# Designing a minibinder for a Halobacterium cupin

A lone tryptophan sits in a strand of this target, a cupin domain-containing protein from Halobacterium, at a site rich in aspartate and glutamate. The binder is a helical protein of 64 residues. All structures and binding outcomes here are computed, and none comes from a laboratory measurement.

Target sequence: MTASETASHVVRRASDVEYETVDAADGMRKGVLLDDSDGAPNFAMRRFVLESGASVPEHTNEVEHEQYVLAGEYTVGIEGETYEVSAGDSLLVPAGAVHWYENDGDEEGAFICVVPNGDDSIELVE

Starting design: DEEEAQLKQRFFRERLRRRLGDDKAKIDALMALYNVAVNLFRAGKISAAEVRKFGRIIIKRYAQ

Structure prediction before any mutation:
């Protein structure tokens, strides 16, 4: 399967998604659902998990992030403003915006994150 | 792992700073408490999830 070929369809079962720890965070796991390696040339779709007590420090990304909250209630900081979000909420974090997450609740949080394909490197704010 | 432990310490201090501002004495005191859990984690005696739970308790009870 190559990202540069004409599309073939993909159905990825939830049980086949491989999750890995996000090293720039404490208690965040990332599962890539679909991206350019599946033949999706424009966007990557990821599912993130924020374990109870998880924290993600202030950081920026070179691309915008569109997010949809799947589960839990947790806190998001964006450019100095703080929001408590819950299942069903949507977020836009613009490219270069400083943001952070904290899950102070007893339950796992989760969200879908869609980004343009390309460099979505995490840049920690020092 | 030592790198992971140091990141937990850095992240928790940032979290405390967000809540307590420039109250360095209180931040340092609460970091000392949190570091007890981090040192148990370094020693393999508690899990990362248990460190996070201890951090939540500290925040809830002392950092509002």
């Amino acid at each position: 399967m190559t990202a540069s070929e004409t599309a073939s369809h993909v159905v990825r079962r939830a049980s086949d998604v491989e999750y890995e720890t996000v090293d720039a965070a404490d208690g965040m796991r990332k599962g890539v659902l679909l991206d350019d390696s599946d033949g999706a040339p424009n966007f990557a779709m990821r599912r993130f998990v924020l374990e109870s007590g998880a924290s993600v420090p202030e950081h920026t990304n070179e691309v915008e992030h569109e997010q949809y909250v799947l589960a839990g209630e947790y806190t998001v900081g964006i450019e100095g403003e703080t929001y408590e979000v819950s299942a069903g909420d949507s977020l836009l974090v613009p490219a270069g915006a400083v943001h952070w997450y904290e899950n102070d609740g007893d339950e796992e949080g989760a969200f879908i994150c869609v980004v343009p394909n390309g460099d979505d490197s995490i840049e920690l704010v020092e | 792992d030592e790198e992971e432990a140091q990141l937990k310490q850095r992240f928790f201090r940032e979290r405390l700073r967000r809540r307590l501002g420039d109250d360095k004495a209180k931040i340092d005191a609460l970091m000392a408490l949190y570091n007890v859990a981090v040192n148990l984690f370094r020693a393999g005696k508690i899990s990362a999830a248990e460190v996070r739970k201890f951090g939540r308790i500290i925040i809830k009870r002392y950092a509002q």

The binder meets the target with helices 1 and 3. Each variant is made from the working design, the best so far, and compared with it.

## Arg52→Gln

Substituting Arg52→Gln in the binder's helix 3 gives a large predicted loss. Arginine lies against the target's Asp26, Gly27 and Gly53 and forms salt bridges with Asp26 and Glu51. Neutral glutamine cannot make those bridges, which may be why the variant has no reliable placement.

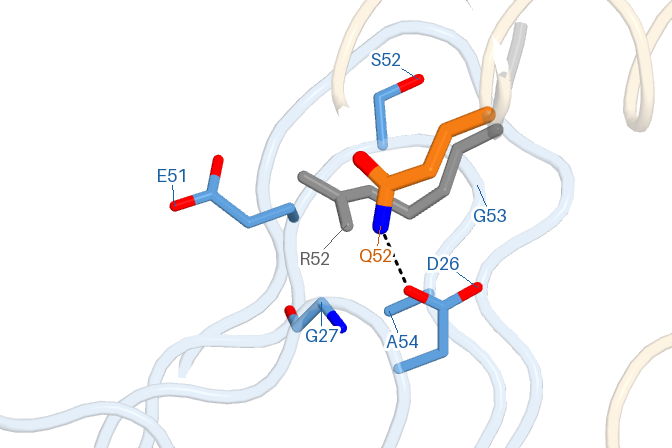
Arg52→Gln near target Asp26 and Glu51, with the old side chain gray, the new one orange and target residues blue. Here and below, any dashes link polar atoms that lie close in one sampled model; the discussion ignores those that don't recur across predictions.

## Phe11→Trp and Arg52→Gln

With Phe11→Trp and Arg52→Gln together, the predicted effect is negative. Phe11, in helix 1, rests on the target's Ala24, Ala25, Asp26 and Pro57. The larger ring does not rescue the design, and the docking is too uncertain to show what it touches.

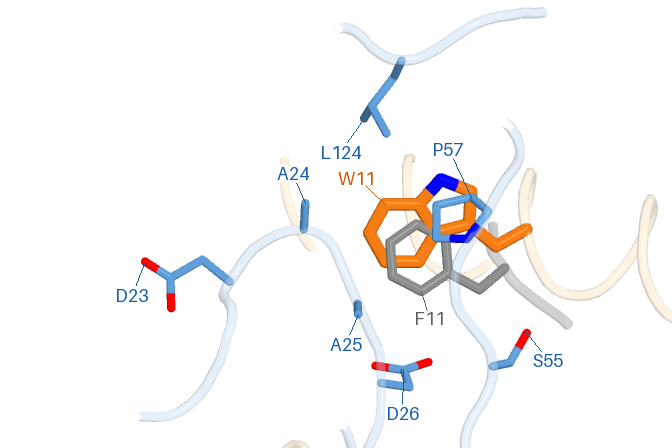
Phe11→Trp near target Ala24, Ala25, Asp26 and Pro57.

## Lys8→Gln and Arg10→Leu

The variant with Lys8→Gln and Arg10→Leu is expected to be a weaker binder. Both helix 1 residues form salt bridges, Lys8 with the target's Asp26 and Arg10 with its Glu126. The replacements are uncharged, but with no dependable model of the complex, neither can be singled out.

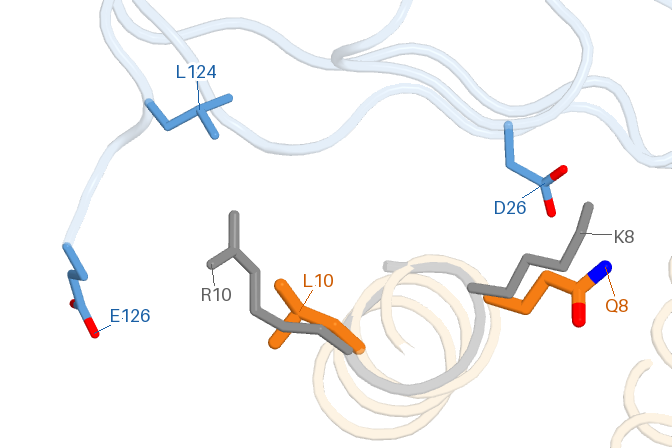
Lys8→Gln and Arg10→Leu near target Asp26 and Glu126.

## Arg15→Lys and Arg18→Ala

Combining Arg15→Lys and Arg18→Ala brings a large predicted loss. In helix 1, Arg15 pairs with the target's Glu102 and Asp104, while Arg18 pairs with Glu102 and leans on Trp100. Lysine keeps the charge but offers fewer hydrogen bonds, and alanine gives up both charge and reach. Either could contribute to the variant's uncertain placement.

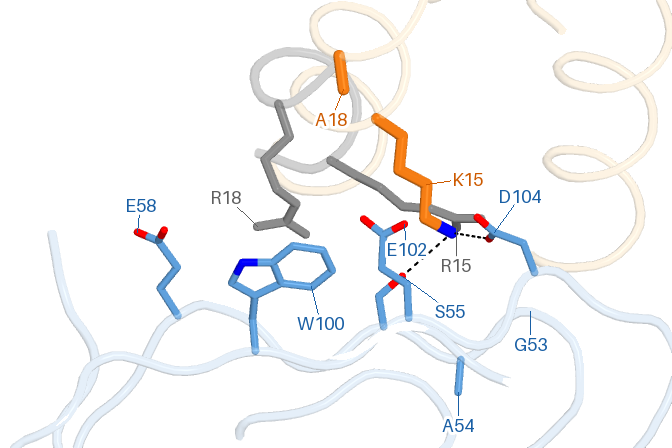
Arg15→Lys and Arg18→Ala near target Trp100, Glu102 and Asp104.

## Phe11→Asn

Phe11→Asn produces a large predicted gain. Asparagine keeps only the contact with the target's Pro57, while the binder's Leu7 now reaches Ala24. The contacts alone do not explain the gain, though a small polar residue may suit this spot beside Asp26 better than a ring. This becomes the working design.

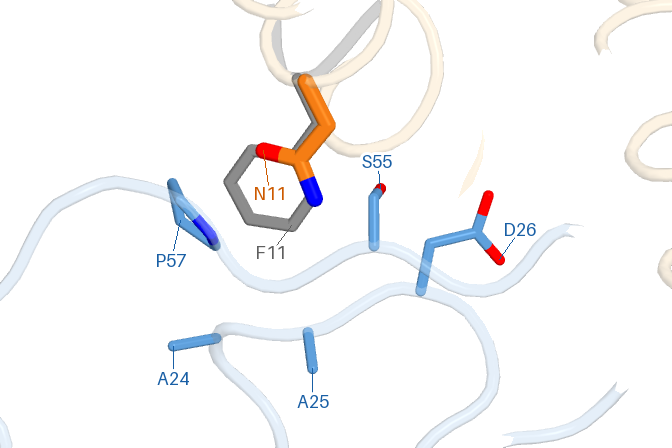
Phe11→Asn near target Ala24, Asp26 and Pro57.

## Asn11→Tyr and Arg19→Tyr

For Asn11→Tyr with Arg19→Tyr, the predicted effect is strongly negative. Tyr11 adds contacts with the target's Ala24 and Ala25, including a backbone hydrogen bond, but the binder's Leu7 loses Ala24. Tyr19, also in helix 1, trades salt bridges with the target's Glu102 and Asp104 for hydrogen bonds. The returning ring at 11, the lost charge at 19, or both could be responsible.

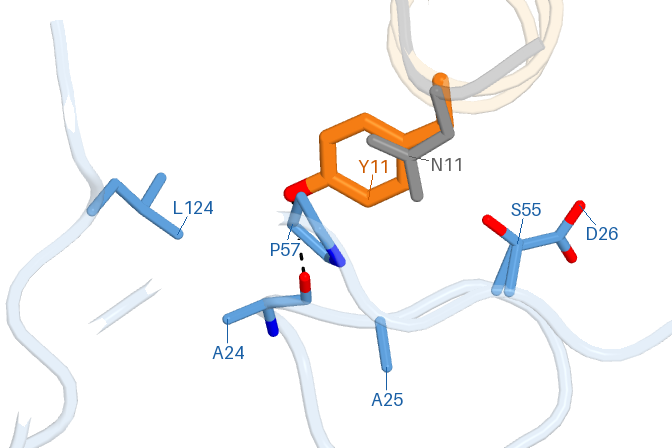
Asn11→Tyr near target Ala24, Ala25 and Pro57.

## Arg18→Met and Arg52→Thr

Arg18→Met with Arg52→Thr is expected to make a much weaker binder. Methionine could in principle still cover the target's Trp100, but it cannot form a salt bridge with Glu102, nor can threonine with Asp26 or Glu51. The variant finds no trustworthy binding position.

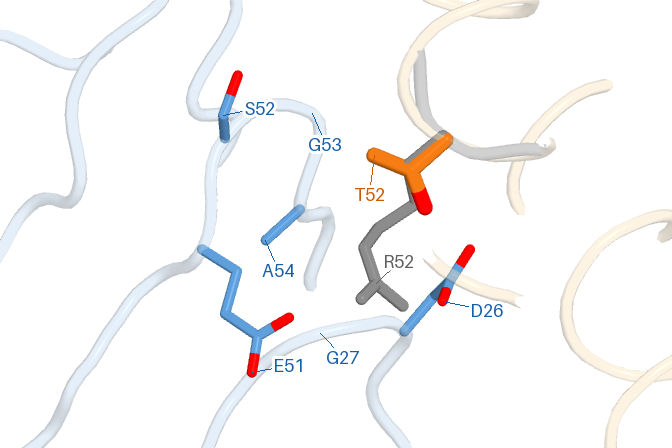
Arg52→Thr, with the variant laid onto the earlier design's pose, near target Asp26 and Glu51.

## Arg52→Gln in the Asn11 background

Repeating Arg52→Gln gives a large predicted loss. Again the placement becomes unreliable. Seeing this in two backgrounds suggests that the bridges to the target's Asp26 and Glu51 help anchor the binder.

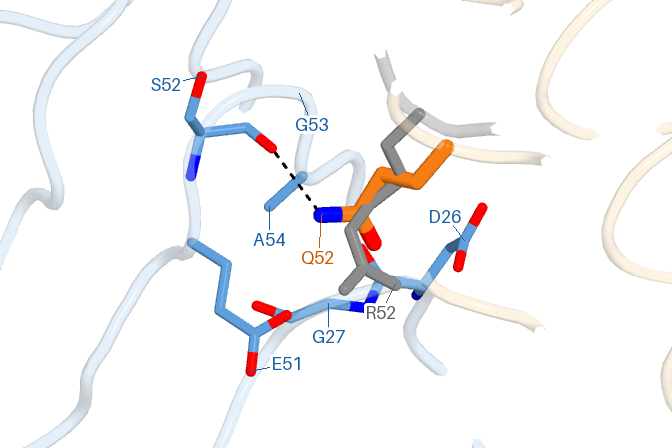
Arg52→Gln near target Asp26, Gly27 and Glu51.

## Arg56→Asn and Arg61→Glu

The helix 3 substitutions Arg56→Asn and Arg61→Glu yield a predicted gain. Asn56 gives up arginine's contacts with the target's Ser52, Gly53 and Asp106, including a salt bridge. It keeps hydrogen bonds to the backbone of Asp104 and Gly105 and adds one to that of Asn103, so a short amide seems to fit this edge. Position 61 has no lasting target contact before or after, but its effect cannot be separated. Both substitutions enter the working design.

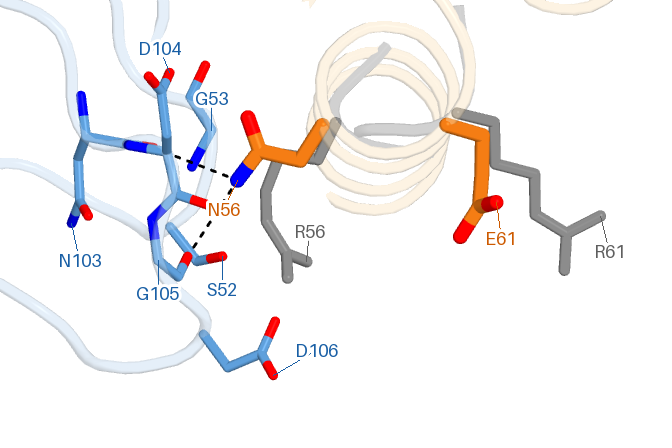
Arg56→Asn and Arg61→Glu, with target Asn103, Asp104, Gly105 and Asp106.

## Ile57→Leu

Ile57→Leu leaves predicted binding essentially unchanged. These similar hydrophobic residues make no persistent target contact from this helix 3 position. The working design keeps isoleucine.

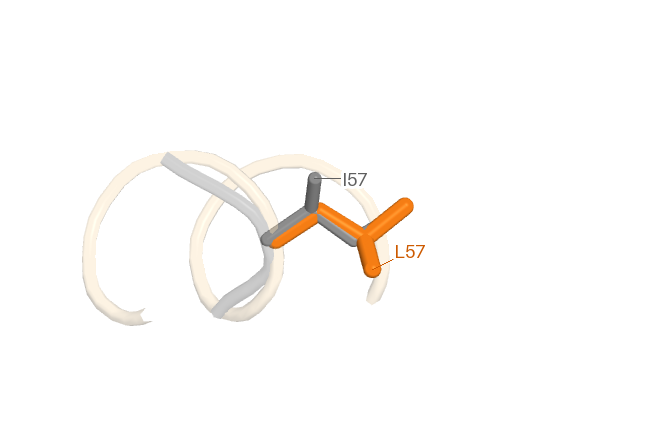
Ile57→Leu, with no target residue close enough to be drawn.

## Lys8→Met and Arg17→Glu

With Lys8→Met and Arg17→Glu, the predicted effect is neutral. Methionine only grazes the target's Asp26, while position 17 in helix 1 makes no sustained contact with either side chain. The Lys8 salt bridge appears dispensable here, although the binder's Arg15 gains a possibly compensating hydrogen bond to the target's Gly53 backbone. Neither substitution is kept.

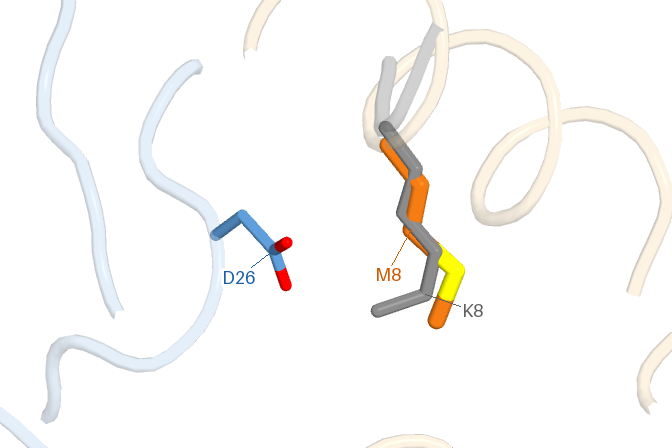
Lys8→Met near target Asp26.

## Leu7→Arg and Arg18→Lys

A predicted loss follows Leu7→Arg with Arg18→Lys. Arg7, in helix 1, keeps leucine's contact with the target's Ala24 and adds hydrogen bonds to the backbone of Asp23 and Ala25. Lys18 retains the Trp100 contact and the Glu102 salt bridge but no longer lies against Glu102. Arginine's broad, flat tip may fit better at 18, but the contacts give no clear explanation.

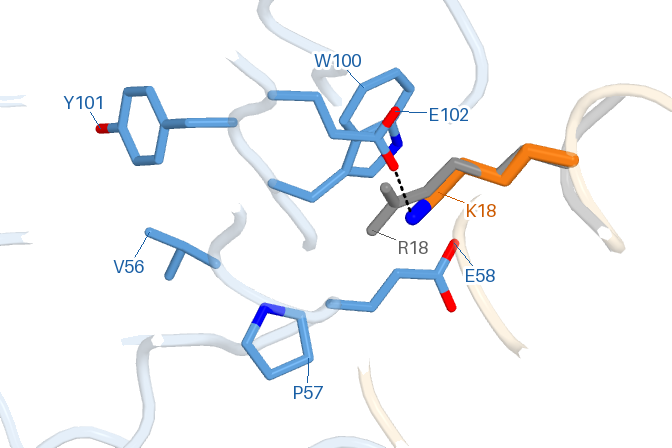
Arg18→Lys near target Trp100 and Glu102.

## Lys8→Glu

The Lys8→Glu variant is expected to be a far weaker binder. A salt bridge with the target's Asp26 becomes a meeting of like charges. Helix 1 contacts also shift: Leu7 moves from the target's Ala24 to Asp26, and Glu14 loses Pro57 and the Glu58 backbone. Since methionine is tolerated at 8, repulsion is a likelier cause than the missing bridge.

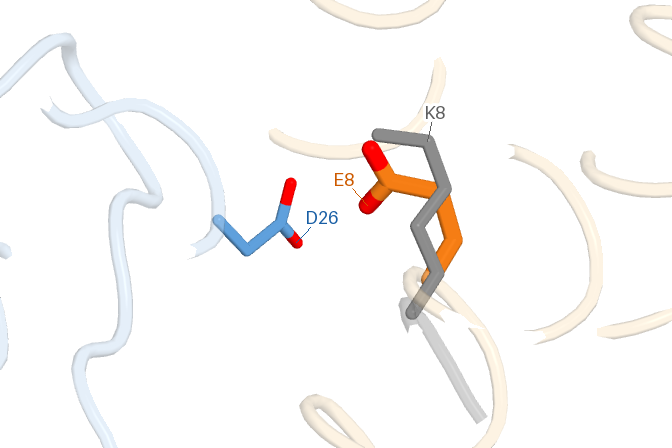
Lys8→Glu near target Asp26.

## Arg15→Gln

Arg15→Gln has a strongly negative predicted effect. Glutamine still rests on the target's Ser55 and Glu102 but loses the salt bridges with Glu102 and Asp104. The binder's Asn56 also loses its bond to the target's Asn103 backbone. With the packing preserved, charge is probably what matters most here.

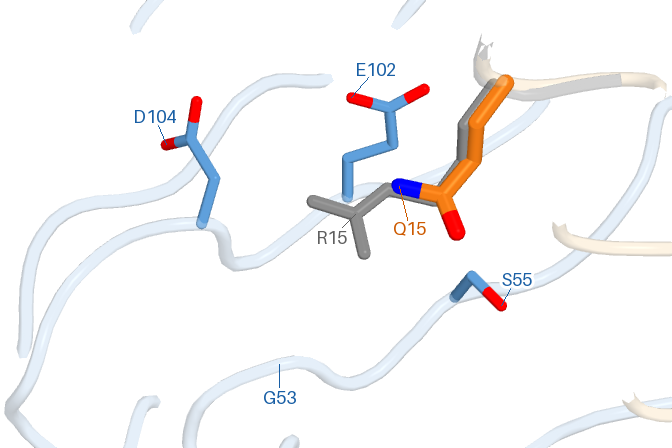
Arg15→Gln near target Ser55, Glu102 and Asp104.

## Lys8→Met and Glu14→Arg

Lys8→Met with Glu14→Arg makes little predicted difference. Glu14, in helix 1, sits near the target's like-charged Glu58. Arginine instead forms salt bridges with Glu58 and Glu126 and a hydrogen bond to the Val125 backbone, while Met8 hardly reaches Asp26. The new contacts bring no net predicted benefit, and the working design stands.

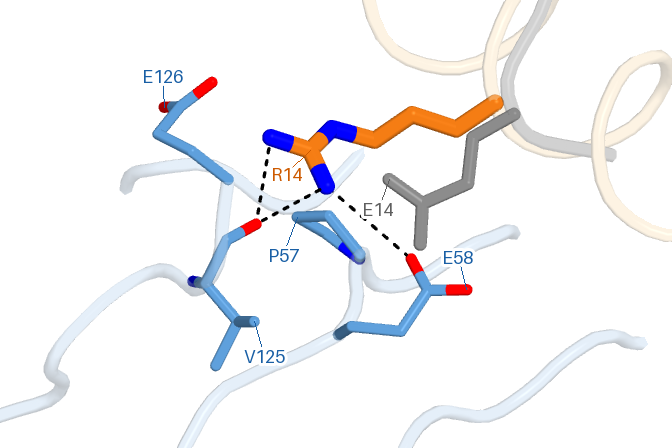
Glu14→Arg near target Pro57, Glu58, Val125 and Glu126.

## Arg10→Phe and Glu14→Arg

The predicted effect of Arg10→Phe with Glu14→Arg is positive. Arg10 has no steady target contact in the working design, whereas phenylalanine settles on the target's nonpolar Pro57 and Leu124. Arg14 again pairs with Glu58 and bonds to the Val125 backbone. The ring plausibly helps, but it is never tried alone, and Lys8 is retained this time. Both substitutions are carried forward.

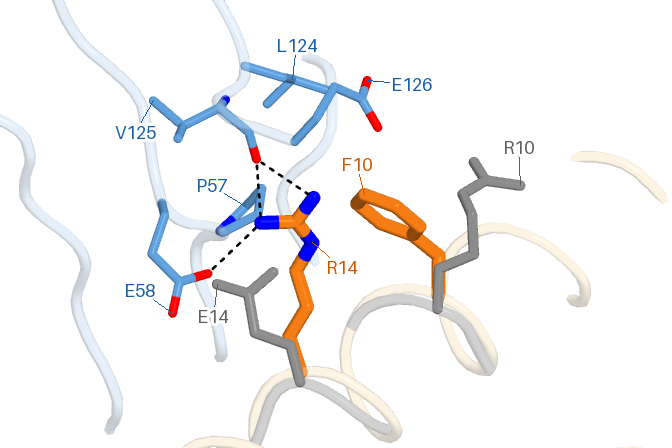
Glu14→Arg and Arg10→Phe near target Pro57, Glu58, Leu124 and Val125.

## The final design

The best design carries Arg10→Phe, Phe11→Asn, Glu14→Arg, Arg56→Asn and Arg61→Glu. Its interface is modelled with confidence, and it is expected to be a much stronger binder than the starting design.

Final sequence: DEEEAQLKQFNFRRRLRRRLGDDKAKIDALMALYNVAVNLFRAGKISAAEVRKFGNIIIKEYAQ

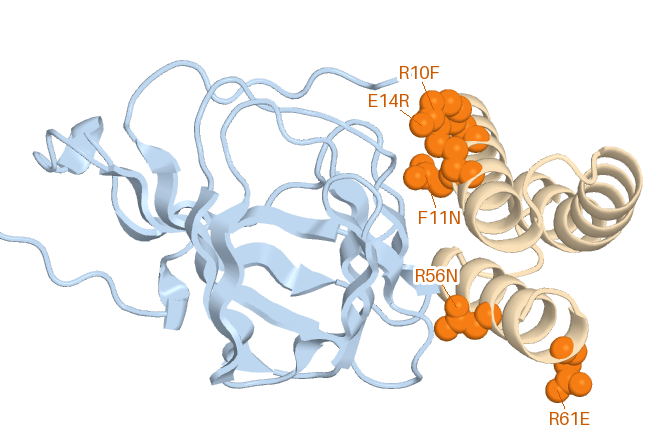
The final complex, with the target pale blue, the binder pale orange and side chains that differ from the start as orange spheres.

## What this target wants from a binder

The predictions favor arginines facing the target's acidic clusters. The clearest cases are the binder's Arg52, against Asp26 and Glu51, and Arg15, against Glu102 and Asp104. Arg18 on the target's Trp100 and Glu102, Arg19 beside Glu102 and Asp104, and Arg14 beside Glu58 fit this pattern, though none is changed alone.

Elsewhere, the predictions favor a small amide at binder position 11, which in the final model bonds to the target's Ala24 backbone. With less certainty, they favor asparagine at 56 along the Asn103–Gly105 backbone, phenylalanine at 10 over Pro57 and Leu124, and leucine at 7 against Ala24 and Ala25. They argue against an acid at binder position 8, an aromatic ring at 11, and neutral replacements at 15 or 52.